Side-chain swaps in a nanobody against a plasmid stabilization protein

The target, a plasmid stabilization protein from an unclassified Novosphingobium: MHEVRISRQAQADLEEIQLRSLTEFGAPTTRAFMAGFDDIFARLKMYPLVGRVRPEYGRNVRSCLRAPYLVLYRFEADIVSIQRILHSSRRTEPLGKGEP

The starting binder, a 121-residue nanobody numbered sequentially along its chain: QVQLVESGGGSVQAGGSLRLSCAASGVTSIGNVMGWFRQAPGKQREFVAAISSSEGVTYYADSVKGRFTITRDNAKNTMYLQMDSLKPEDTAVYYCNAFFLTAGLRFEWYWGQGTQVTVSS

Co-folded model of the target and the binder:
């Protein structure tokens, strides 16, 4: 199994997702939704190359989908580093900003 | 083991103020969100306010915006709810809630036992 680390920015992304979900849907729904990220992190510990290659976000960047969010991570030196967790509406725009 | 302990509930007349506290113990986490929910008799539990550990981002239910202020002291793992301009409609049992991302990268969730707030006209 590989080590998975959460960047400071991805931690803030997760907290924002929790906050929005608590406000809109309440605690039971939020608990169920956040468990989907548990599953992604567990999968990346076993299969760090499972994510789609995303060169537009940077060298060695890959993604896993937890709809409507995209988990962006880098795999380098046997460590998975979760970089961002972004709403899919941000990924649908042609971007000159936020590029890796 | 994680414990959430609420305090500060009580009775007050309409227009008054109360300050609730929720102290979390036994927590070592990568990140967390803490919040307040309330339940009036015969109603479903509803969201009141929440605050993140990073950046101190806050969210409020529309019914309490401008009257309630949530803050936290990360060094003490304690959050506070300052409730001003209280209305009879604010009468409820108030519950502290916390979501923690553990070092094992699993989300865990906890509730306090609740504290009664009663606002009389």
């Amino acid at each position: 199994m590989h080590e998975v680390r959460i960047s400071r920015q991805a931690q803030a992304d997760l907290e924002e997702i929790q906050l929005r979900s608590l406000t809109e849907f309440g605690a039971p729904t939020t608990r169920a939704f956040m468990a989907g990220f548990d599953d992604i992190f567990a999968r990346l510990k076993m299969y760090p190359l499972v994510g789609r290659v995303r060169p537009e976000y940077g060298r060695n960047v890959r993604s896993c989908l937890r709809a409507p969010y995209l988990v962006l991570y880098r795999f380098e030196a046997d460590i998975v580093s979760i970089q961002r967790i972004l709403h899919s509406s941000r990924r649908t725009e042609p971007l000159g900003k936020g590029e890796p | 083991q994680v414990q959430l302990v609420e305090s500060g509930g009580g009775s007050v007349q309409a227009g008054g103020s109360l300050r609730l506290s929720c102290a979390a113990s036994g927590v070592t986490s990568i990140g967390n969100v803490m919040g307040w929910f309330r339940q009036a008799p015969g109603k479903q539990r509803e969201f009141v306010a929440a605050i993140s550990s990073s950046e101190g981002v806050t969210y409020y239910a529309d019914s309490v915006k401008g009257r309630f202020t949530i803050t936290r002291d990360n060094a003490k793992n304690t959050m506070y709810l300052q409730m001003d301009s209280l209305k009879p409609e604010d009468t409820a049992v108030y519950y502290c809630n916390a979501f923690f991302l553990t070092a094992g990268l699993r989300f865990e969730w906890y509730w306090g036992q609740g504290t009664q707030v009663t606002v009389s006209s």

The site covers two helical stretches of the target, R8 to T23 and A27 to K45, plus V4 and I6 on a strand. All structures and changes in binding here are computed, not measured. Each variant is built on and compared with the reference, the best design so far, and swaps are always in the binder.

R106, in CDR3, only grazes target D38. How does R106L affect binding? Predicted binding suffers, and the starting design remains the reference. Leucine packs against D38, but probably offers this acidic neighbour less than a positive charge does.

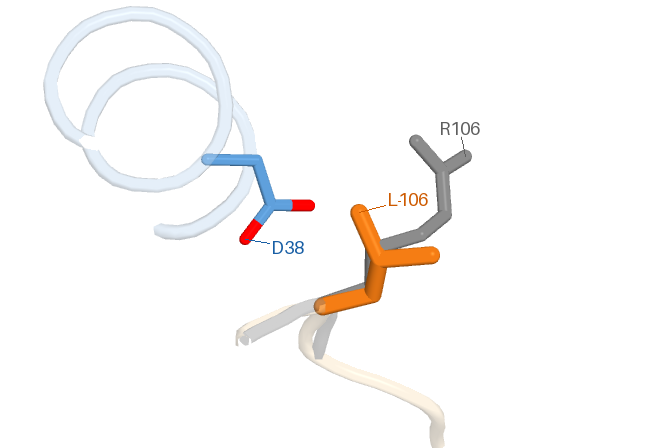
R106L beside target D38, with the old side chain gray, the new one orange and target residues blue. The close-ups each come from a single predicted structure, whose polar contacts are dashed; the text counts only contacts that most of the models share.

In CDR2, S52 rests on target E15, while Y59 hydrogen-bonds to target E16 and covers L19, R20 and T23. In CDR3, L101 brushes target I6 and L14, and R106 brushes D38. Which binds more strongly, S52A/Y59T/L101N/R106F or the reference? The reference, by prediction. A52 adds target L19, and T59, N101 and F106 hydrogen-bond to target T23, Q11 and D38 respectively. However, position 59 loses E16 and R20, and contacts elsewhere lapse. No single swap can be blamed.

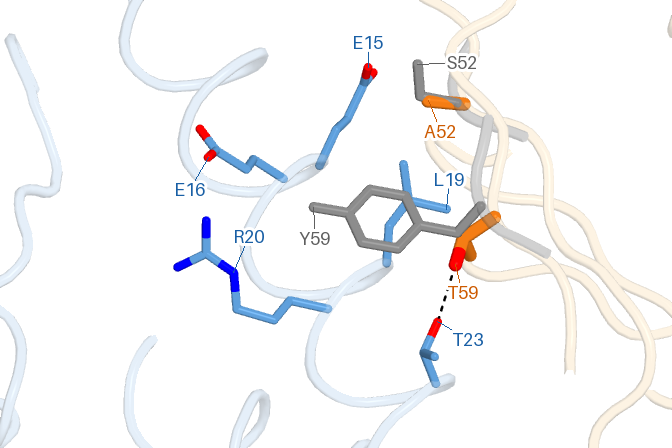
Y59T and S52A with target E15, E16, L19, R20 and T23.

S54, in CDR2, hydrogen-bonds to target E15 through backbone and side chain. Is S54T a gain, a loss or a wash? A predicted wash, so serine stays. Threonine keeps both bonds and reaches target A12, but one extra methyl apparently adds too little.

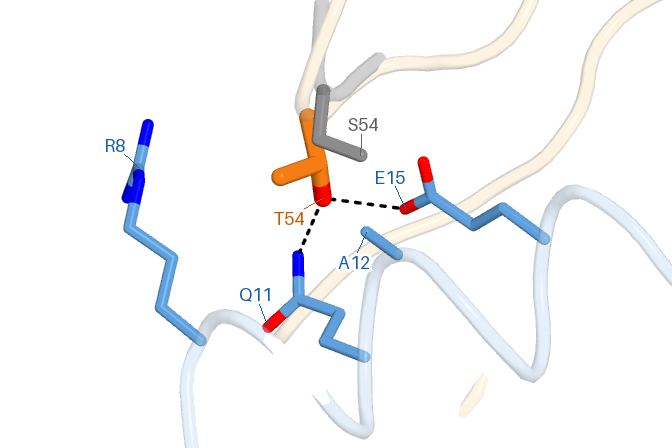
S54T with target R8, Q11, A12 and E15.

N32 in CDR1 and S53 in CDR2 hydrogen-bond to target E15, and Y59 spans target E16 to T23. F107, in CDR3, packs on target L14, Q18 and M34, its backbone bonding to D38. Would N32F/S53K/Y59I/F107G outcompete the reference? No, it is expected to lose by a wide margin. Positions 32 and 53 give up their E15 bonds, I59 retains just L19 and T23, and G107 keeps only the backbone bond. Binder F99 also loses much of its packing. The losses probably add up.

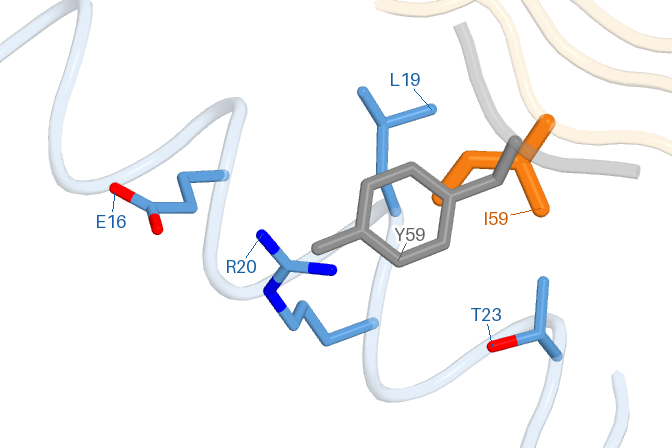
Y59I with target E16, L19, R20 and T23.

L105, in CDR3, sits against hydrophobic target V4, I6 and F41. Is L105V a gain-of-affinity swap? No, modelled affinity falls. Valine meets the same three residues, but its shorter, beta-branched shape may fit them less snugly.

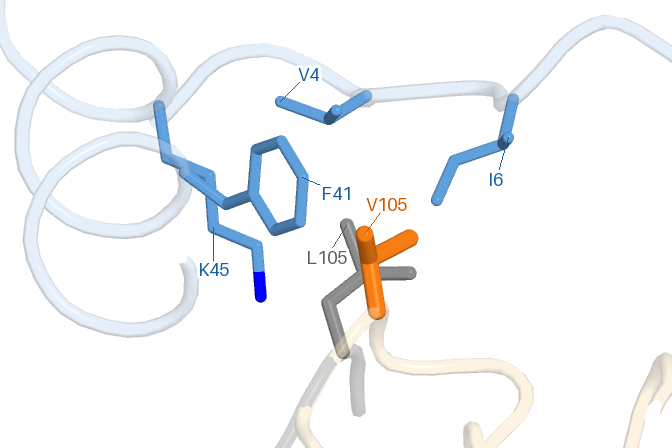
L105V with target V4, I6, F41 and K45.

G31 in CDR1 skims target Q11 and E15, and I51 in CDR2 skims L19. S52 lies on target E15, and F107 on L14, Q18 and M34. Does G31A/I51M/S52W/F107Q favour or disfavour binding? It strongly disfavours predicted binding. The variant finds no reliable placement on the target, so its contacts cannot be read. Tryptophan may crowd position 52, but that is a guess among four swaps.

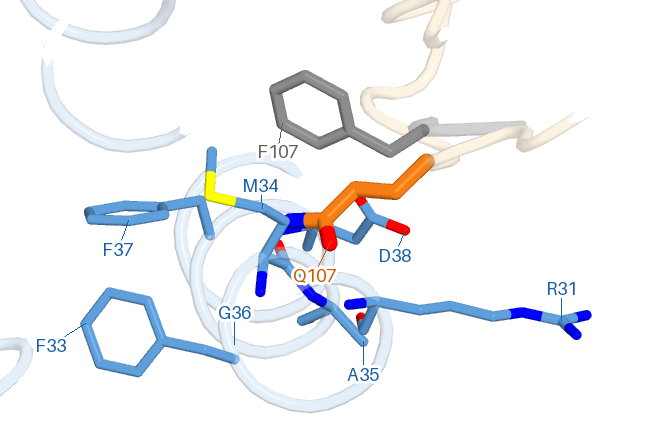
F107Q near target M34, F37 and D38, with the variant laid onto the earlier design's pose.

V57, in CDR2, leans on target L19. What does V57T do to binding? Computed binding is essentially unaltered, and valine stays. Threonine has nearly the same shape and keeps the contact, suggesting that this spot tolerates some polarity.

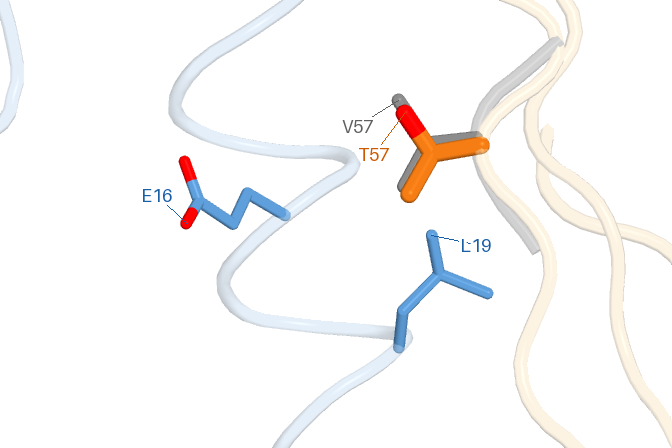
V57T with target E16 and L19.

S53 holds target E15 by both backbone and hydroxyl. How does S53R rank against the reference? They look equivalent in the prediction, so serine stays. Only the backbone bond survives. Either the hydroxyl is dispensable or a positive charge near the glutamate compensates.

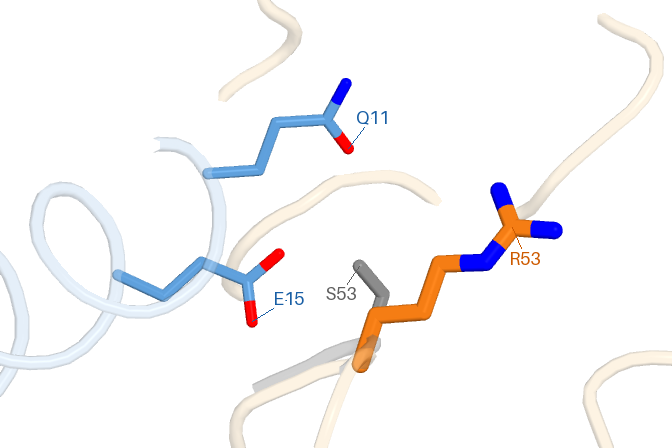
S53R with target Q11 and E15.

G31 makes only glancing contact with target Q11 and E15. Is G31S a gain, a loss or a wash? A predicted gain, and this variant becomes the reference. Serine adds a hydrogen bond to E15 and may steady the loop. Binder N32 loses its own E15 bond and F99 slips off target L22, so the benefit is more than a simple tally of contacts.

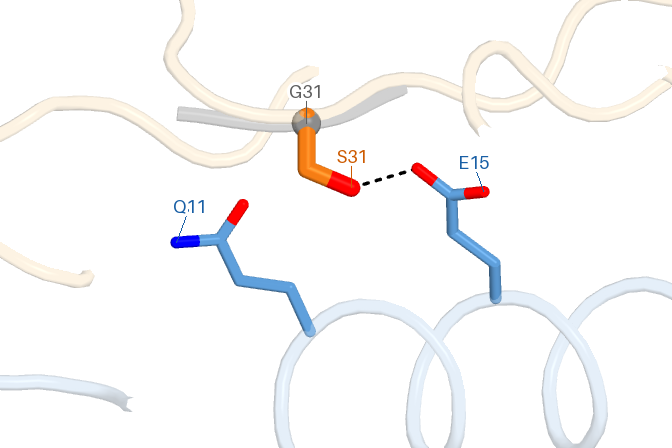
G31S with target Q11 and E15.

V57 still rests on target L19. Would V57H outcompete the reference? Plausibly not, as they are modelled as evenly matched, and valine is kept. Histidine trades the L19 packing for a hydrogen bond to target E16, apparently an even exchange.

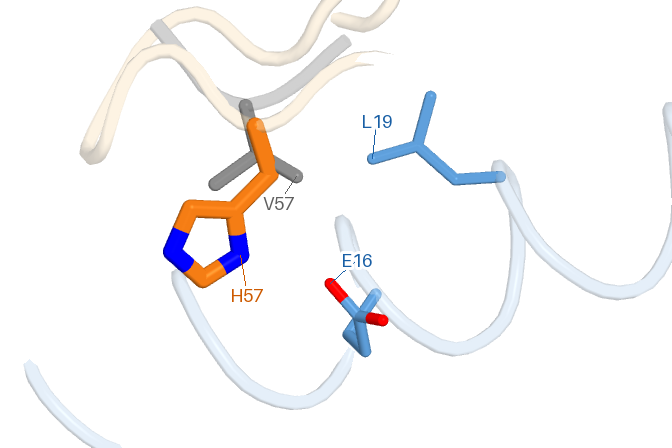
V57H with target E16 and L19.

F107 now packs on target L14, M34 and D38, with its backbone bonded to D38. Does F107W raise affinity? No, it reduces predicted affinity. Tryptophan adds target Q18 and hydrogen bonds to D38 and the M34 backbone. Yet the bonds from binder Y59 to target E16 and binder G104 to target K45 disappear. The larger ring may push the binder out of position.

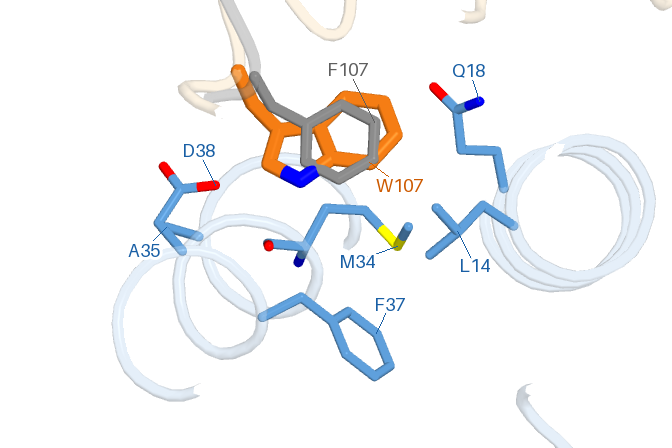
F107W with target L14, Q18, M34 and D38.

From the same phenylalanine on target L14, M34 and D38, does F107T favour or disfavour binding? It favours binding in the model and joins G31S in the reference. Threonine gives up L14, keeps M34 and the backbone bond, and adds a side-chain bond to D38, while binder F99 regains target L22. Tryptophan also bonds to D38, so the advantage probably lies in doing so without bulk.

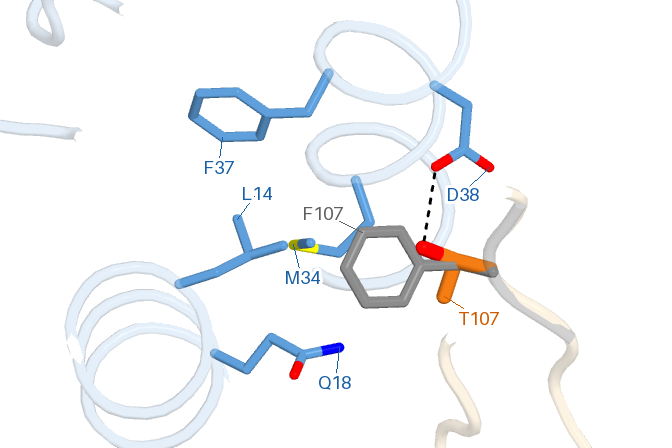
F107T with target L14, Q18, M34 and D38.

L105 remains against target V4, I6 and F41. What is the effect of L105I? It is unfavourable for predicted binding. Isoleucine touches the same trio, but neighbouring contacts shift, and binder T107 leaves target M34. Since valine also falls short, this patch seems to prefer leucine's shape to branching near the backbone.

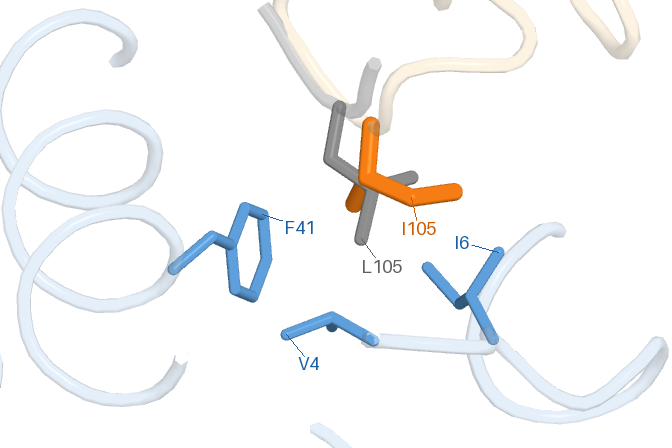
L105I with target V4, I6 and F41.

S54 bonds twice to target E15, its CDR2 neighbours E55 and T58 have no lasting contact, and the backbone of G104 in CDR3 bonds to target K45. Which binds more strongly, S54I/E55R/T58A/G104S or the reference? The variant appears stronger in the prediction, and all four swaps are carried forward. I54 keeps the backbone bond and packs across target R8, Q11, A12 and E15, while R55 reaches A12. A58 stays off the target, and S104 preserves the K45 bond. Binder N32 regains its E15 bond as S31 loses its own. Broader packing and the removal of a negative charge near an acidic helix face could both help, but no swap is isolated.

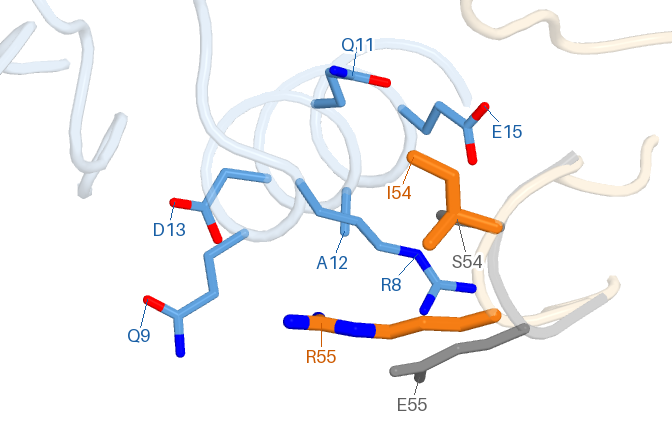
S54I and E55R with target R8, Q11, A12 and E15.

S52 now touches target E15 and L19. Is S52G a gain, a loss or a wash? The computed result is a wash, and serine remains. Glycine hardly reaches either residue, suggesting that this side chain contributes little.

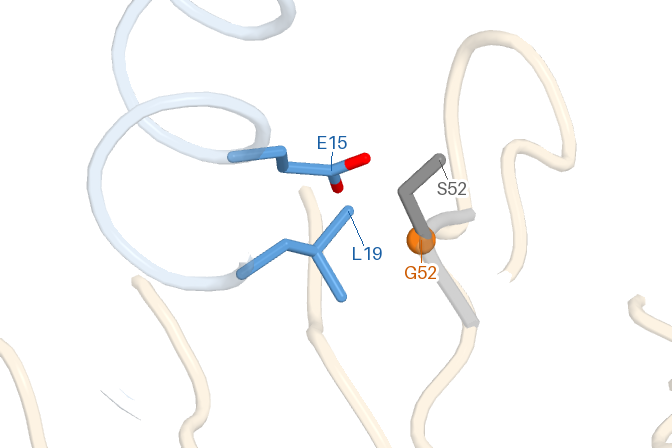
S52G with target E15 and L19.

In CDR2, A50 grazes target L19 and L22, I51 grazes L19, and V57 packs on it. Y59 bonds to target E16 and covers L19, R20 and T23. Would A50I/I51D/V57Y/Y59L outcompete the reference? No, it is predicted to lose heavily. I50 meets L19 and Y57 meets E16, but D51 and L59 hold no steady contact, and binder F37, F47 and F99 each shed one. Losing the tyrosine at 59 may matter, as may a charge at the usually inward-facing position 51.

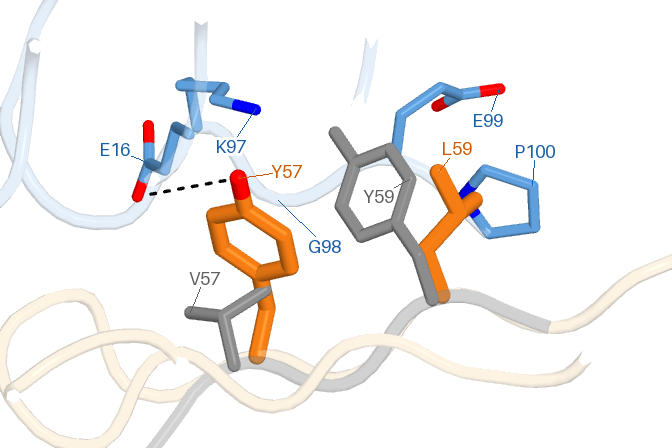
Y59L and V57Y with target E16 and K97 to P100, the old binder laid onto the new pose.

The best design overall carries G31S/S54I/E55R/T58A/G104S/F107T. It is predicted to bind far better than the start, with a confidently modelled interface.

Its sequence: QVQLVESGGGSVQAGGSLRLSCAASGVTSISNVMGWFRQAPGKQREFVAAISSIRGVAYYADSVKGRFTITRDNAKNTMYLQMDSLKPEDTAVYYCNAFFLTASLRTEWYWGQGTQVTVSS

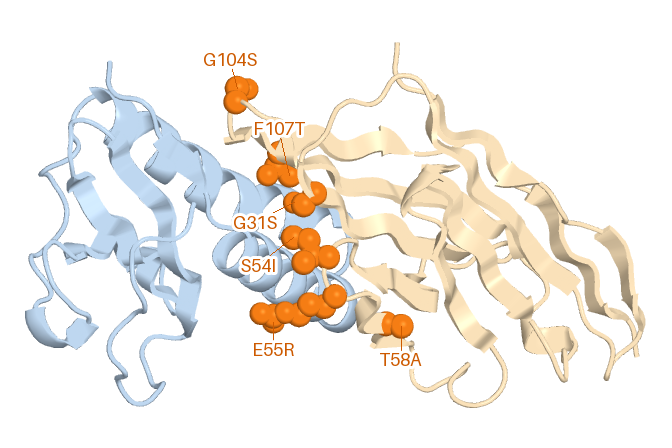
The final complex, target pale blue and binder pale orange, with side chains that differ from the start as orange spheres.

The predictions favour a binder that surrounds target E15 with hydrogen bonds, here from N32, S53 and the backbone of I54. They favour serine over glycine at 31, leucine at 105 for target V4, I6 and F41, and a compact, polar threonine at 107 for target D38. Isoleucine at 54 and arginine at 55 are supported only as part of a group. Binder V33, F37, F47, F99, W109 and W111 supply hydrophobic cover around target L19, L22 and A27, though none is varied here.

Y59 looks worth keeping, since every variant lacking it fares worse, although each has other swaps too. Positions 52, 53 and 57 tolerate the single swaps tried. The predictions argue against valine or isoleucine at 105, leucine in place of R106, and tryptophan at 107, where extra local contacts come with losses elsewhere.